# Side-chain replacements in a minibinder against a Synergistota phosphoesterase

The target is a phosphoesterase from Synergistota, possibly a single domain of the full protein. The site consists of β-strands rich in hydrophobic residues, bordered by loops and helices.

Target sequence: MSQRLGVIADTHGHADAWEKALKIWGDVEAILHAGDVLKSGIDTGLADLINISSVPVLIAKGNSDFPKDQESLNWPILSPYVMIWWHGKLILLSHGSHFSQVRELALRSRADLVITGHTHVGSLVREGRTWFLNPGGASLPRGRDPASVALIEESIIQIITLDGELLHYEIW

Starting sequence of the 79-residue binder: MKEIIFVSAKPDEPPEVYEILRKLSKEGWLLVLNEDDAEKVKKKFPEEERKKGSERAKKVLEELRKIDPEIKEVFAVPI

Predicted starting complex, target first:
Amino acid sequence: MSQRLGVIADTHGHADAWEKALKIWGDVEAILHAGDVLKSGIDTGLADLINISSVPVLIAKGNSDFPKDQESLNWPILSPYVMIWWHGKLILLSHGSHFSQVRELALRSRADLVITGHTHVGSLVREGRTWFLNPGGASLPRGRDPASVALIEESIIQIITLDGELLHYEIW
Amino acid sequence: MKEIIFVSAKPDEPPEVYEILRKLSKEGWLLVLNEDDAEKVKKKFPEEERKKGSERAKKVLEELRKIDPEIKEVFAVPI
Repeated sequence: MSQRLGVIADTHGHADAWEKALKIWGDVEAILHAGDVLKSGIDTGLADLINISSVPVLIAKGNSDFPKDQESLNWPILSPYVMIWWHGKLILLSHGSHFSQVRELALRSRADLVITGHTHVGSLVREGRTWFLNPGGASLPRGRDPASVALIEESIIQIITLDGELLHYEIW
Repeated sequence: MKEIIFVSAKPDEPPEVYEILRKLSKEGWLLVLNEDDAEKVKKKFPEEERKKGSERAKKVLEELRKIDPEIKEVFAVPI
């Protein structure tokens, strides 16, 4: 069984980004989506691809996730946070629009990893004992880096562009 | 056997709640939700699916309510 998690954010309805991410991740136990999933009001095909996922898709609500988007998705869009216990680690998944509240929860719960999106800028930094991961925007990237996703393994976190280029690699 | 365990909890639960969840979720997945999200989980996992984990869910809920009696729902779904 794979001991890996796929991480993606800010897809905004881009089905091609999802398909590329699937190839990058390979076999994973689940996919963590940090929000802004669909292009609300427009059928782009992404919801269908998410709905046929062979693994759980755990979704934290973003600013652009509206009630009608939930109607298209078989996996619930959850707020304000998703807390995941995975192989002895606590992972907090949030869109990150209220980042100070996420940091307070991480401290109170002694989280090992906080995953956010929102900024469309990939980053992987440690503050104290907690790692903070943004996988980058899977669509509409900001800053200098192309669209990207993240891959979590038991001891390694990577941010990888949709073209397969390694952007960040950390032991956690 | 892997499980997805959903807990209807407040965003500001005391640390003891998270310590209990850590102890109870060794081989399962544990999601913490607000109360409004419980209906979304019920749509994804109808009663038939949730019944498969009902003994587990009852045990988890009992332990959490010792710390926060306002926690109302836990769902456990084997995967």

All structures and outcomes here come from computed predictions of the interface, not from measurements of affinity.

## K2R and K40Y

Binder Lys2, in a loop, grazes target Glu29. Lys40, in the second helix, rests on target Pro76 and hydrogen-bonds to the Ile77 backbone. With both replaced, the design is predicted to bind worse than the start.

Arg2 forms a salt bridge with Glu29, while Tyr40 contacts Pro76 and hydrogen-bonds to target Gln70. These gains may not repay the lost bond to Ile77, although the two replacements cannot be judged separately.

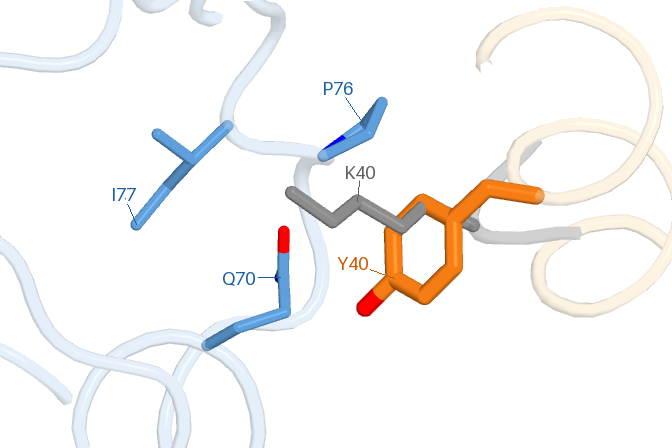
K40Y beside target Gln70, Pro76 and Ile77, with the old side chain gray, the new one orange and target residues blue. These views use one predicted model apiece and draw its polar contacts as dashes; some don't hold up in repeat predictions, and the text doesn't count them.

## F45Y and I79L

In the binder's loops, Phe45 lies against target Trp75 and Ile79 against Pro56. Predicted binding is essentially unchanged, and the start remains the best design so far.

Leu79 keeps the Pro56 contact, but Tyr45 only brushes Trp75. Binder Gly28 gains a backbone hydrogen bond with target His87 as Lys40 leaves Pro76, so small changes may cancel.

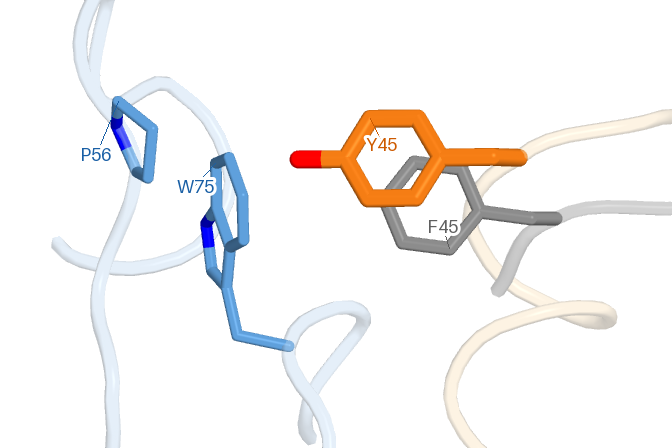
F45Y, shown with target Pro56 and Trp75.

## L31E and L33K

On the binder's second strand, Leu31 nestles among target Leu58, Val82 and Ile84, and Leu33 meets Leu78. The design underperforms the start in silico by a wide margin.

It cannot be placed reliably on the target. The likely cause is the cost of stripping water from charged side chains against a hydrophobic surface.

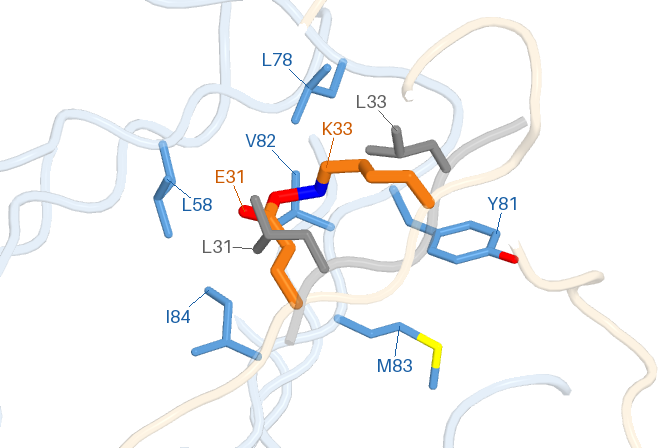
L31E and L33K near target Leu58, Leu78, Val82 and Ile84.

## L33K and K40R

Binder Leu33 touches target Leu78, while Lys40 engages Pro76 and the Ile77 backbone. Replacing them reduces predicted binding relative to the start.

Lys33 finds no stable partner, and Arg40 only skims the target loop. Binder Trp29, Leu30 and Leu31 also lose contact with target Ile84, Trp85 and Leu58, respectively, suggesting that the disturbance spreads along the strand.

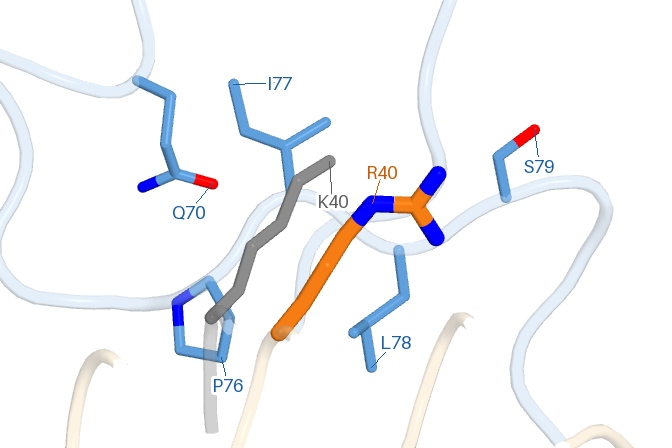
K40R alongside target Pro76, Ile77 and Ser79.

## N34T and F45M

Binder Asn34, in the loop after the second strand, hydrogen-bonds to the target Ser79 backbone, and Phe45 contacts Trp75. This design is predicted to bind better, and both replacements carry forward.

Thr34 makes only glancing contact with Ser79, and Met45 stays on Trp75. Binder Lys26 now reaches target Gly88, while Leu33 leaves Leu78. The binder may settle differently, but these contacts do not clearly explain the gain.

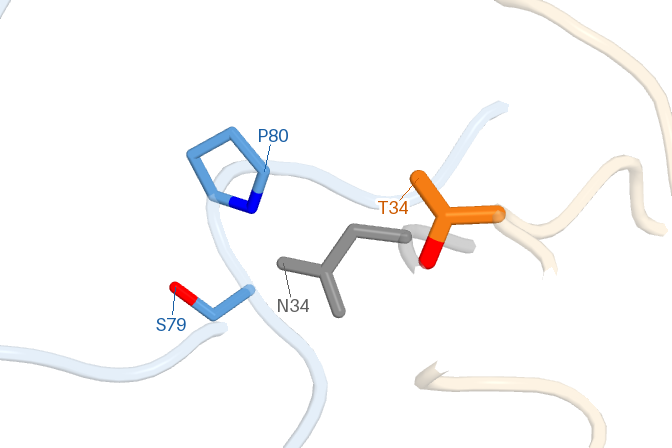
N34T next to target Ser79 and Pro80.

## L30K and T34V

In the best design so far, binder strand residue Leu30 lies against target Trp85 and pairs with its backbone, while Thr34 grazes Ser79. Predicted binding is sharply reduced.

No dependable arrangement of the complex emerges. A charge beside Trp85 may disturb strand pairing, or the binder loop may need the threonine hydroxyl that valine lacks.

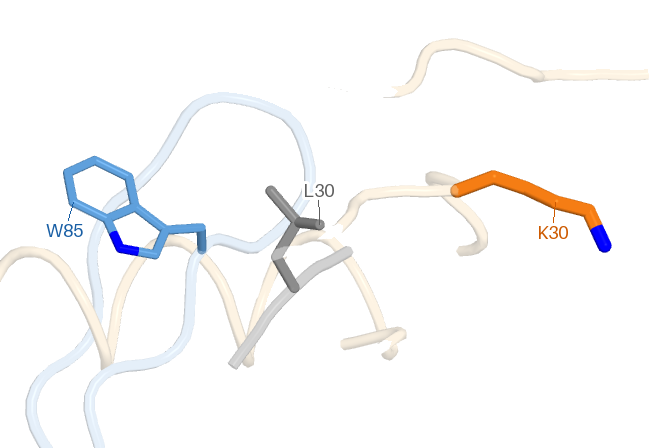
L30K near target Trp85, with the variant overlaid on the earlier design's pose.

## D12S and L31M

Binder loop residue Asp12 lightly touches target Arg108, and Leu31 occupies the Leu58, Val82 and Ile84 patch. In silico, this design underperforms the best design so far.

Ser12 has no lasting contact, and Met31 misses Val82. Binder Lys26 and Val32 lose their contacts with target Gly88 and Met83. Either the removed charge or the altered packing could contribute.

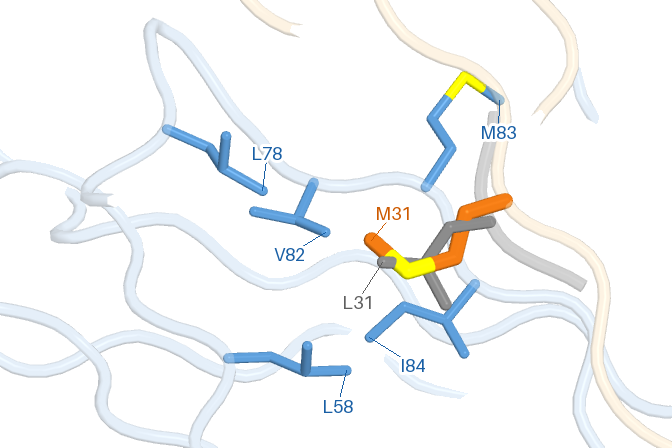
L31M amid target Leu58, Val82, Met83 and Ile84.

## D12N and Y18F

Binder Asp12 sits at the fringe of target Arg108, while Tyr18, in the first helix, contacts Met83, Trp85 and Ser109. The design is predicted to bind much worse.

Asn12 still brushes Arg108, but Phe18 loses Ser109, and binder Leu30 no longer rests on Trp85. The tyrosine hydroxyl may help seat the helix, though this design, like the previous one, also gives up the charge of Asp12.

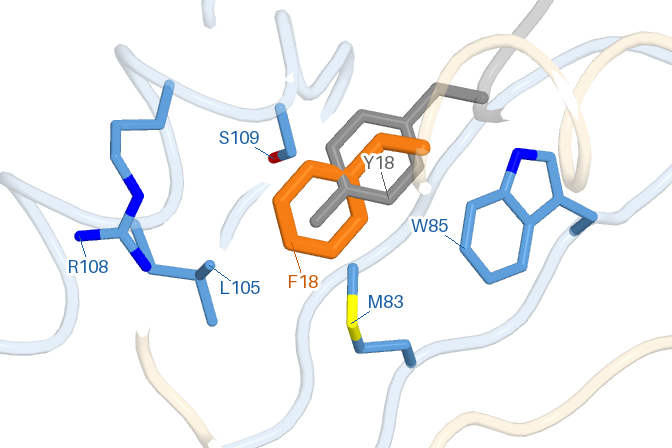
Y18F with target Met83, Trp85 and Ser109.

## L21I and S25R

Binder Leu21 and Ser25 both contact target Trp85 from the first helix, and Ser25 also hydrogen-bonds with the backbones of His87 and Gly88. A large reduction in predicted binding follows these replacements.

Both new residues still touch Trp85, but the hydrogen bonds at position 25 vanish, and binder Arg22 and Lys26 disengage from Gly88. Arginine may be too bulky for this close approach to the target loop.

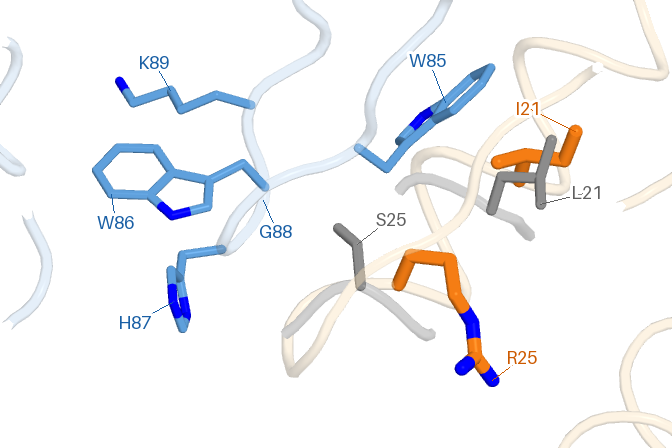
S25R and L21I facing target Trp85, His87 and Gly88.

## P15L and M45F

Binder Pro15, in the first helix, has no consistent target contact, and Met45 leans on target Trp75. The design outperforms its parent in silico and becomes the best design so far, with Thr34 retained.

Leu15 reaches target Ser109 and Arg110, while the restored Phe45 contacts Trp75. Leucine plausibly extends the helix's footprint, and an aromatic ring may suit Trp75, but neither replacement is tested alone.

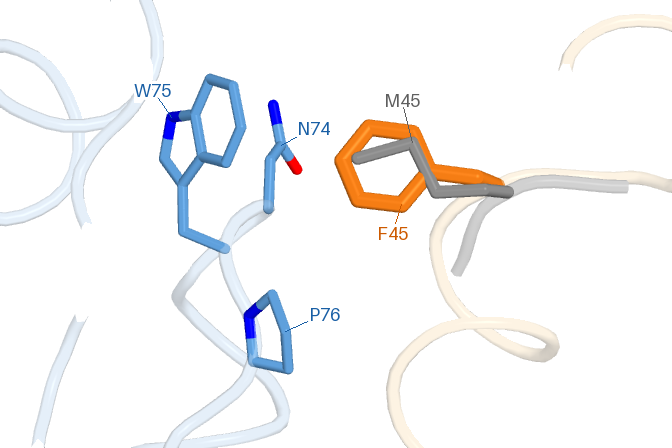
M45F beside target Asn74, Trp75 and Pro76.

## K2L and K26L

Binder Lys2 now grazes target Met1, and Lys26, in the first helix, lies against Gly88. Compared with the best design so far, predicted binding is greatly reduced.

Leu2 only skims target Glu29, as Leu26 does His87 and Gly88. Branched leucine may fit these edges less well than long, flexible lysine, though the modest contact changes hardly explain so large an effect.

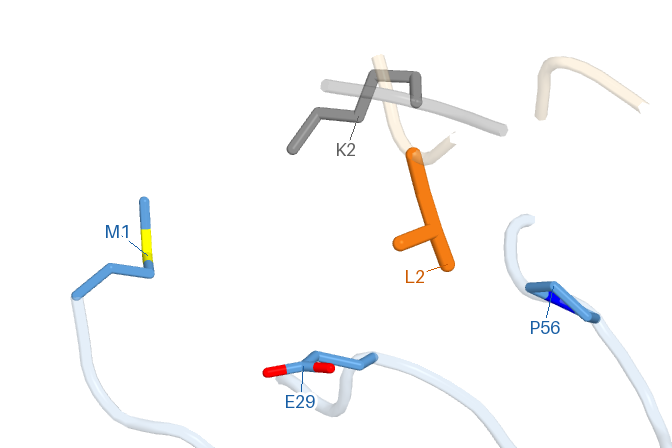
K2L near target Met1, Glu29 and Pro56.

## L30I and L31M

Binder Leu30 pairs with the backbone of target Trp85, and Leu31 covers Leu58, Val82 and Ile84. The design performs about equally in silico and is not carried forward.

Ile30 preserves the backbone bond. Met31 again misses Val82, while binder Trp29 adds contact with target Leu5 and a hydrogen bond to Glu29. The strand appears to tolerate similar hydrophobic residues, which hints that D12S contributes to the earlier loss alongside L31M.

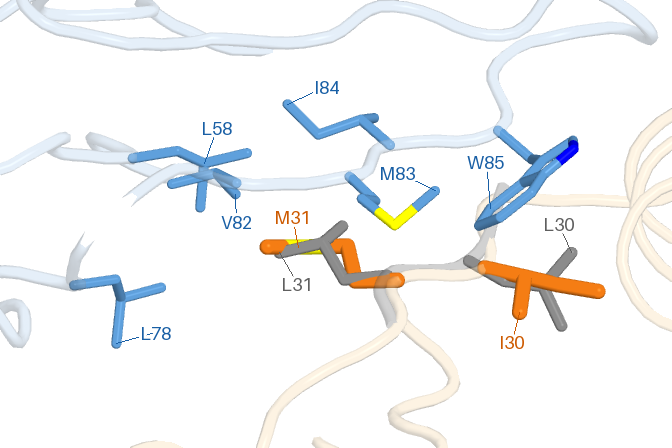
L31M and L30I against target Leu58, Val82, Ile84 and Trp85.

## W29I and F45Y

Binder loop residue Trp29 spans target Ala30, Leu58, Ile84 and Trp86, and Phe45 meets Trp75. Predicted binding holds roughly steady, leaving the best design so far in place.

Ile29 retains only Trp86, Tyr45 stays on Trp75, and the binder Lys26 backbone gains a hydrogen bond to target His87. That bond may compensate, or tryptophan's broad coverage may be dispensable.

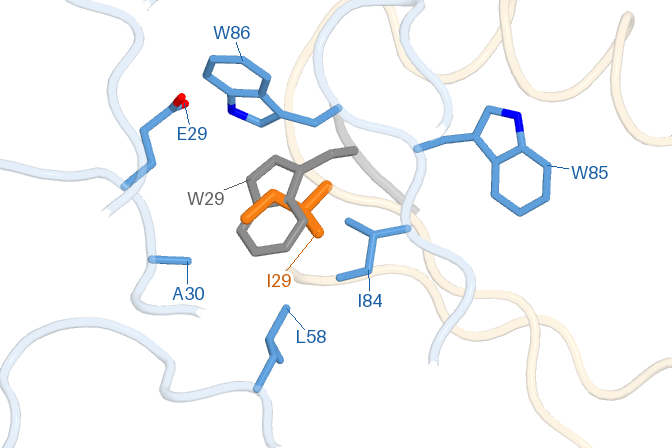
W29I among target Ala30, Leu58, Ile84 and Trp86.

## S25V and I79L

Binder Ser25 touches target Trp85 and bonds with His87 and Gly88, while Ile79 rests on Pro56. This design is predicted to bind far worse.

Leu79 keeps its contact, but Val25 loses both hydrogen bonds and binder Arg22 shifts from target Gly88 to Ser109. Binder Lys44 also loses a bond to target Gln70 and meets Trp75. Since I79L is tolerated alongside F45Y, the branched, hydroxyl-free valine is the likelier cause.

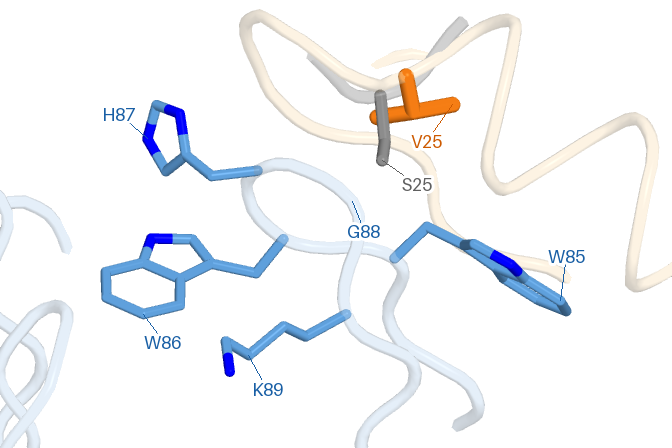
S25V beside target Trp85, His87 and Gly88.

## L30W and K44D

Binder Leu30 shares a backbone bond with target Trp85. Lys44, in the second helix, hydrogen-bonds to the target Gln70 and Leu73 backbones and lies along Gln70, Asn74 and Pro76. The design underperforms markedly in silico.

Trp30 keeps the backbone bond and rests against Trp85, but binder Leu31 loses Ile84, and Asp44 merely grazes Pro76. Aspartate is short and cannot donate hydrogen bonds to backbone carbonyls, which probably matters, though crowding by tryptophan may also contribute.

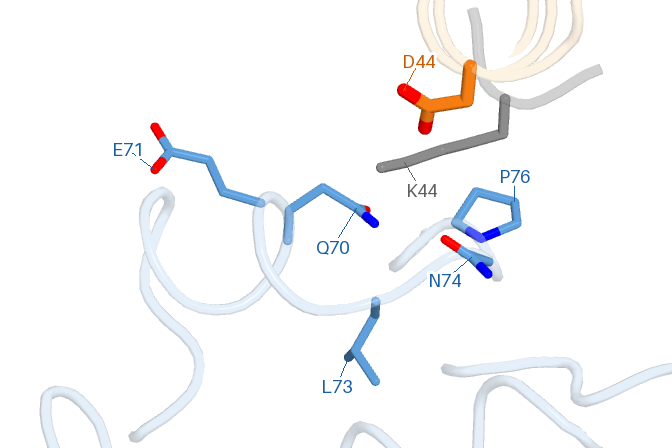
K44D with target Gln70, Leu73, Asn74 and Pro76.

## The final design and what the target favors

The best design overall comes from the P15L and M45F step. It differs from the start only by P15L and N34T, and is predicted to bind far better.

Final sequence: MKEIIFVSAKPDEPLEVYEILRKLSKEGWLLVLTEDDAEKVKKKFPEEERKKGSERAKKVLEELRKIDPEIKEVFAVPI

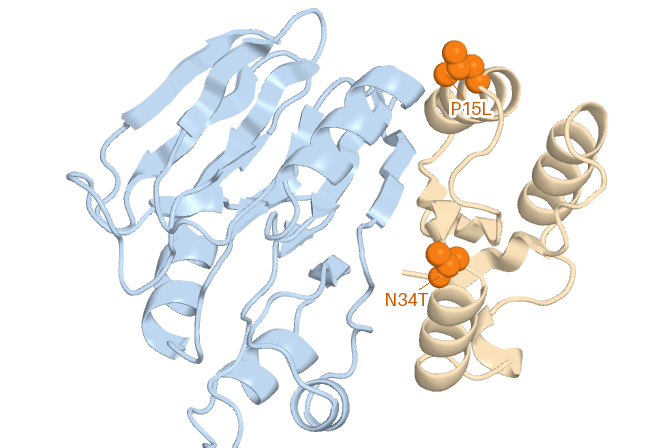
The final complex, with the target pale blue, the binder pale orange and side chains that differ from the start as orange spheres.

The predictions favor a hydrophobic binder strand at positions 30 to 32 that pairs with the backbones of target Met83 and Trp85 and covers Leu58 and Ile84 with a medium-sized side chain. On the first helix, they favor leucine at 15, tyrosine at 18 and a small hydrogen-bonding serine at 25, with Arg22 and Lys26 meeting target Gly88. Across the site, binder Asp37, Lys40 and Lys44 supply hydrogen bonds to the target backbone, with threonine nearby at 34. Position 45 accepts several bulky side chains against target Trp75, and positions 29 and 79 appear to allow other hydrophobic residues.

The predictions disfavor designs with charges at binder positions 30, 31 or 33, larger residues at 25, or replacements of Asp12, Tyr18 or the lysines at 2, 26, 40 and 44. Because replacements come in pairs, each single-position preference remains an inference.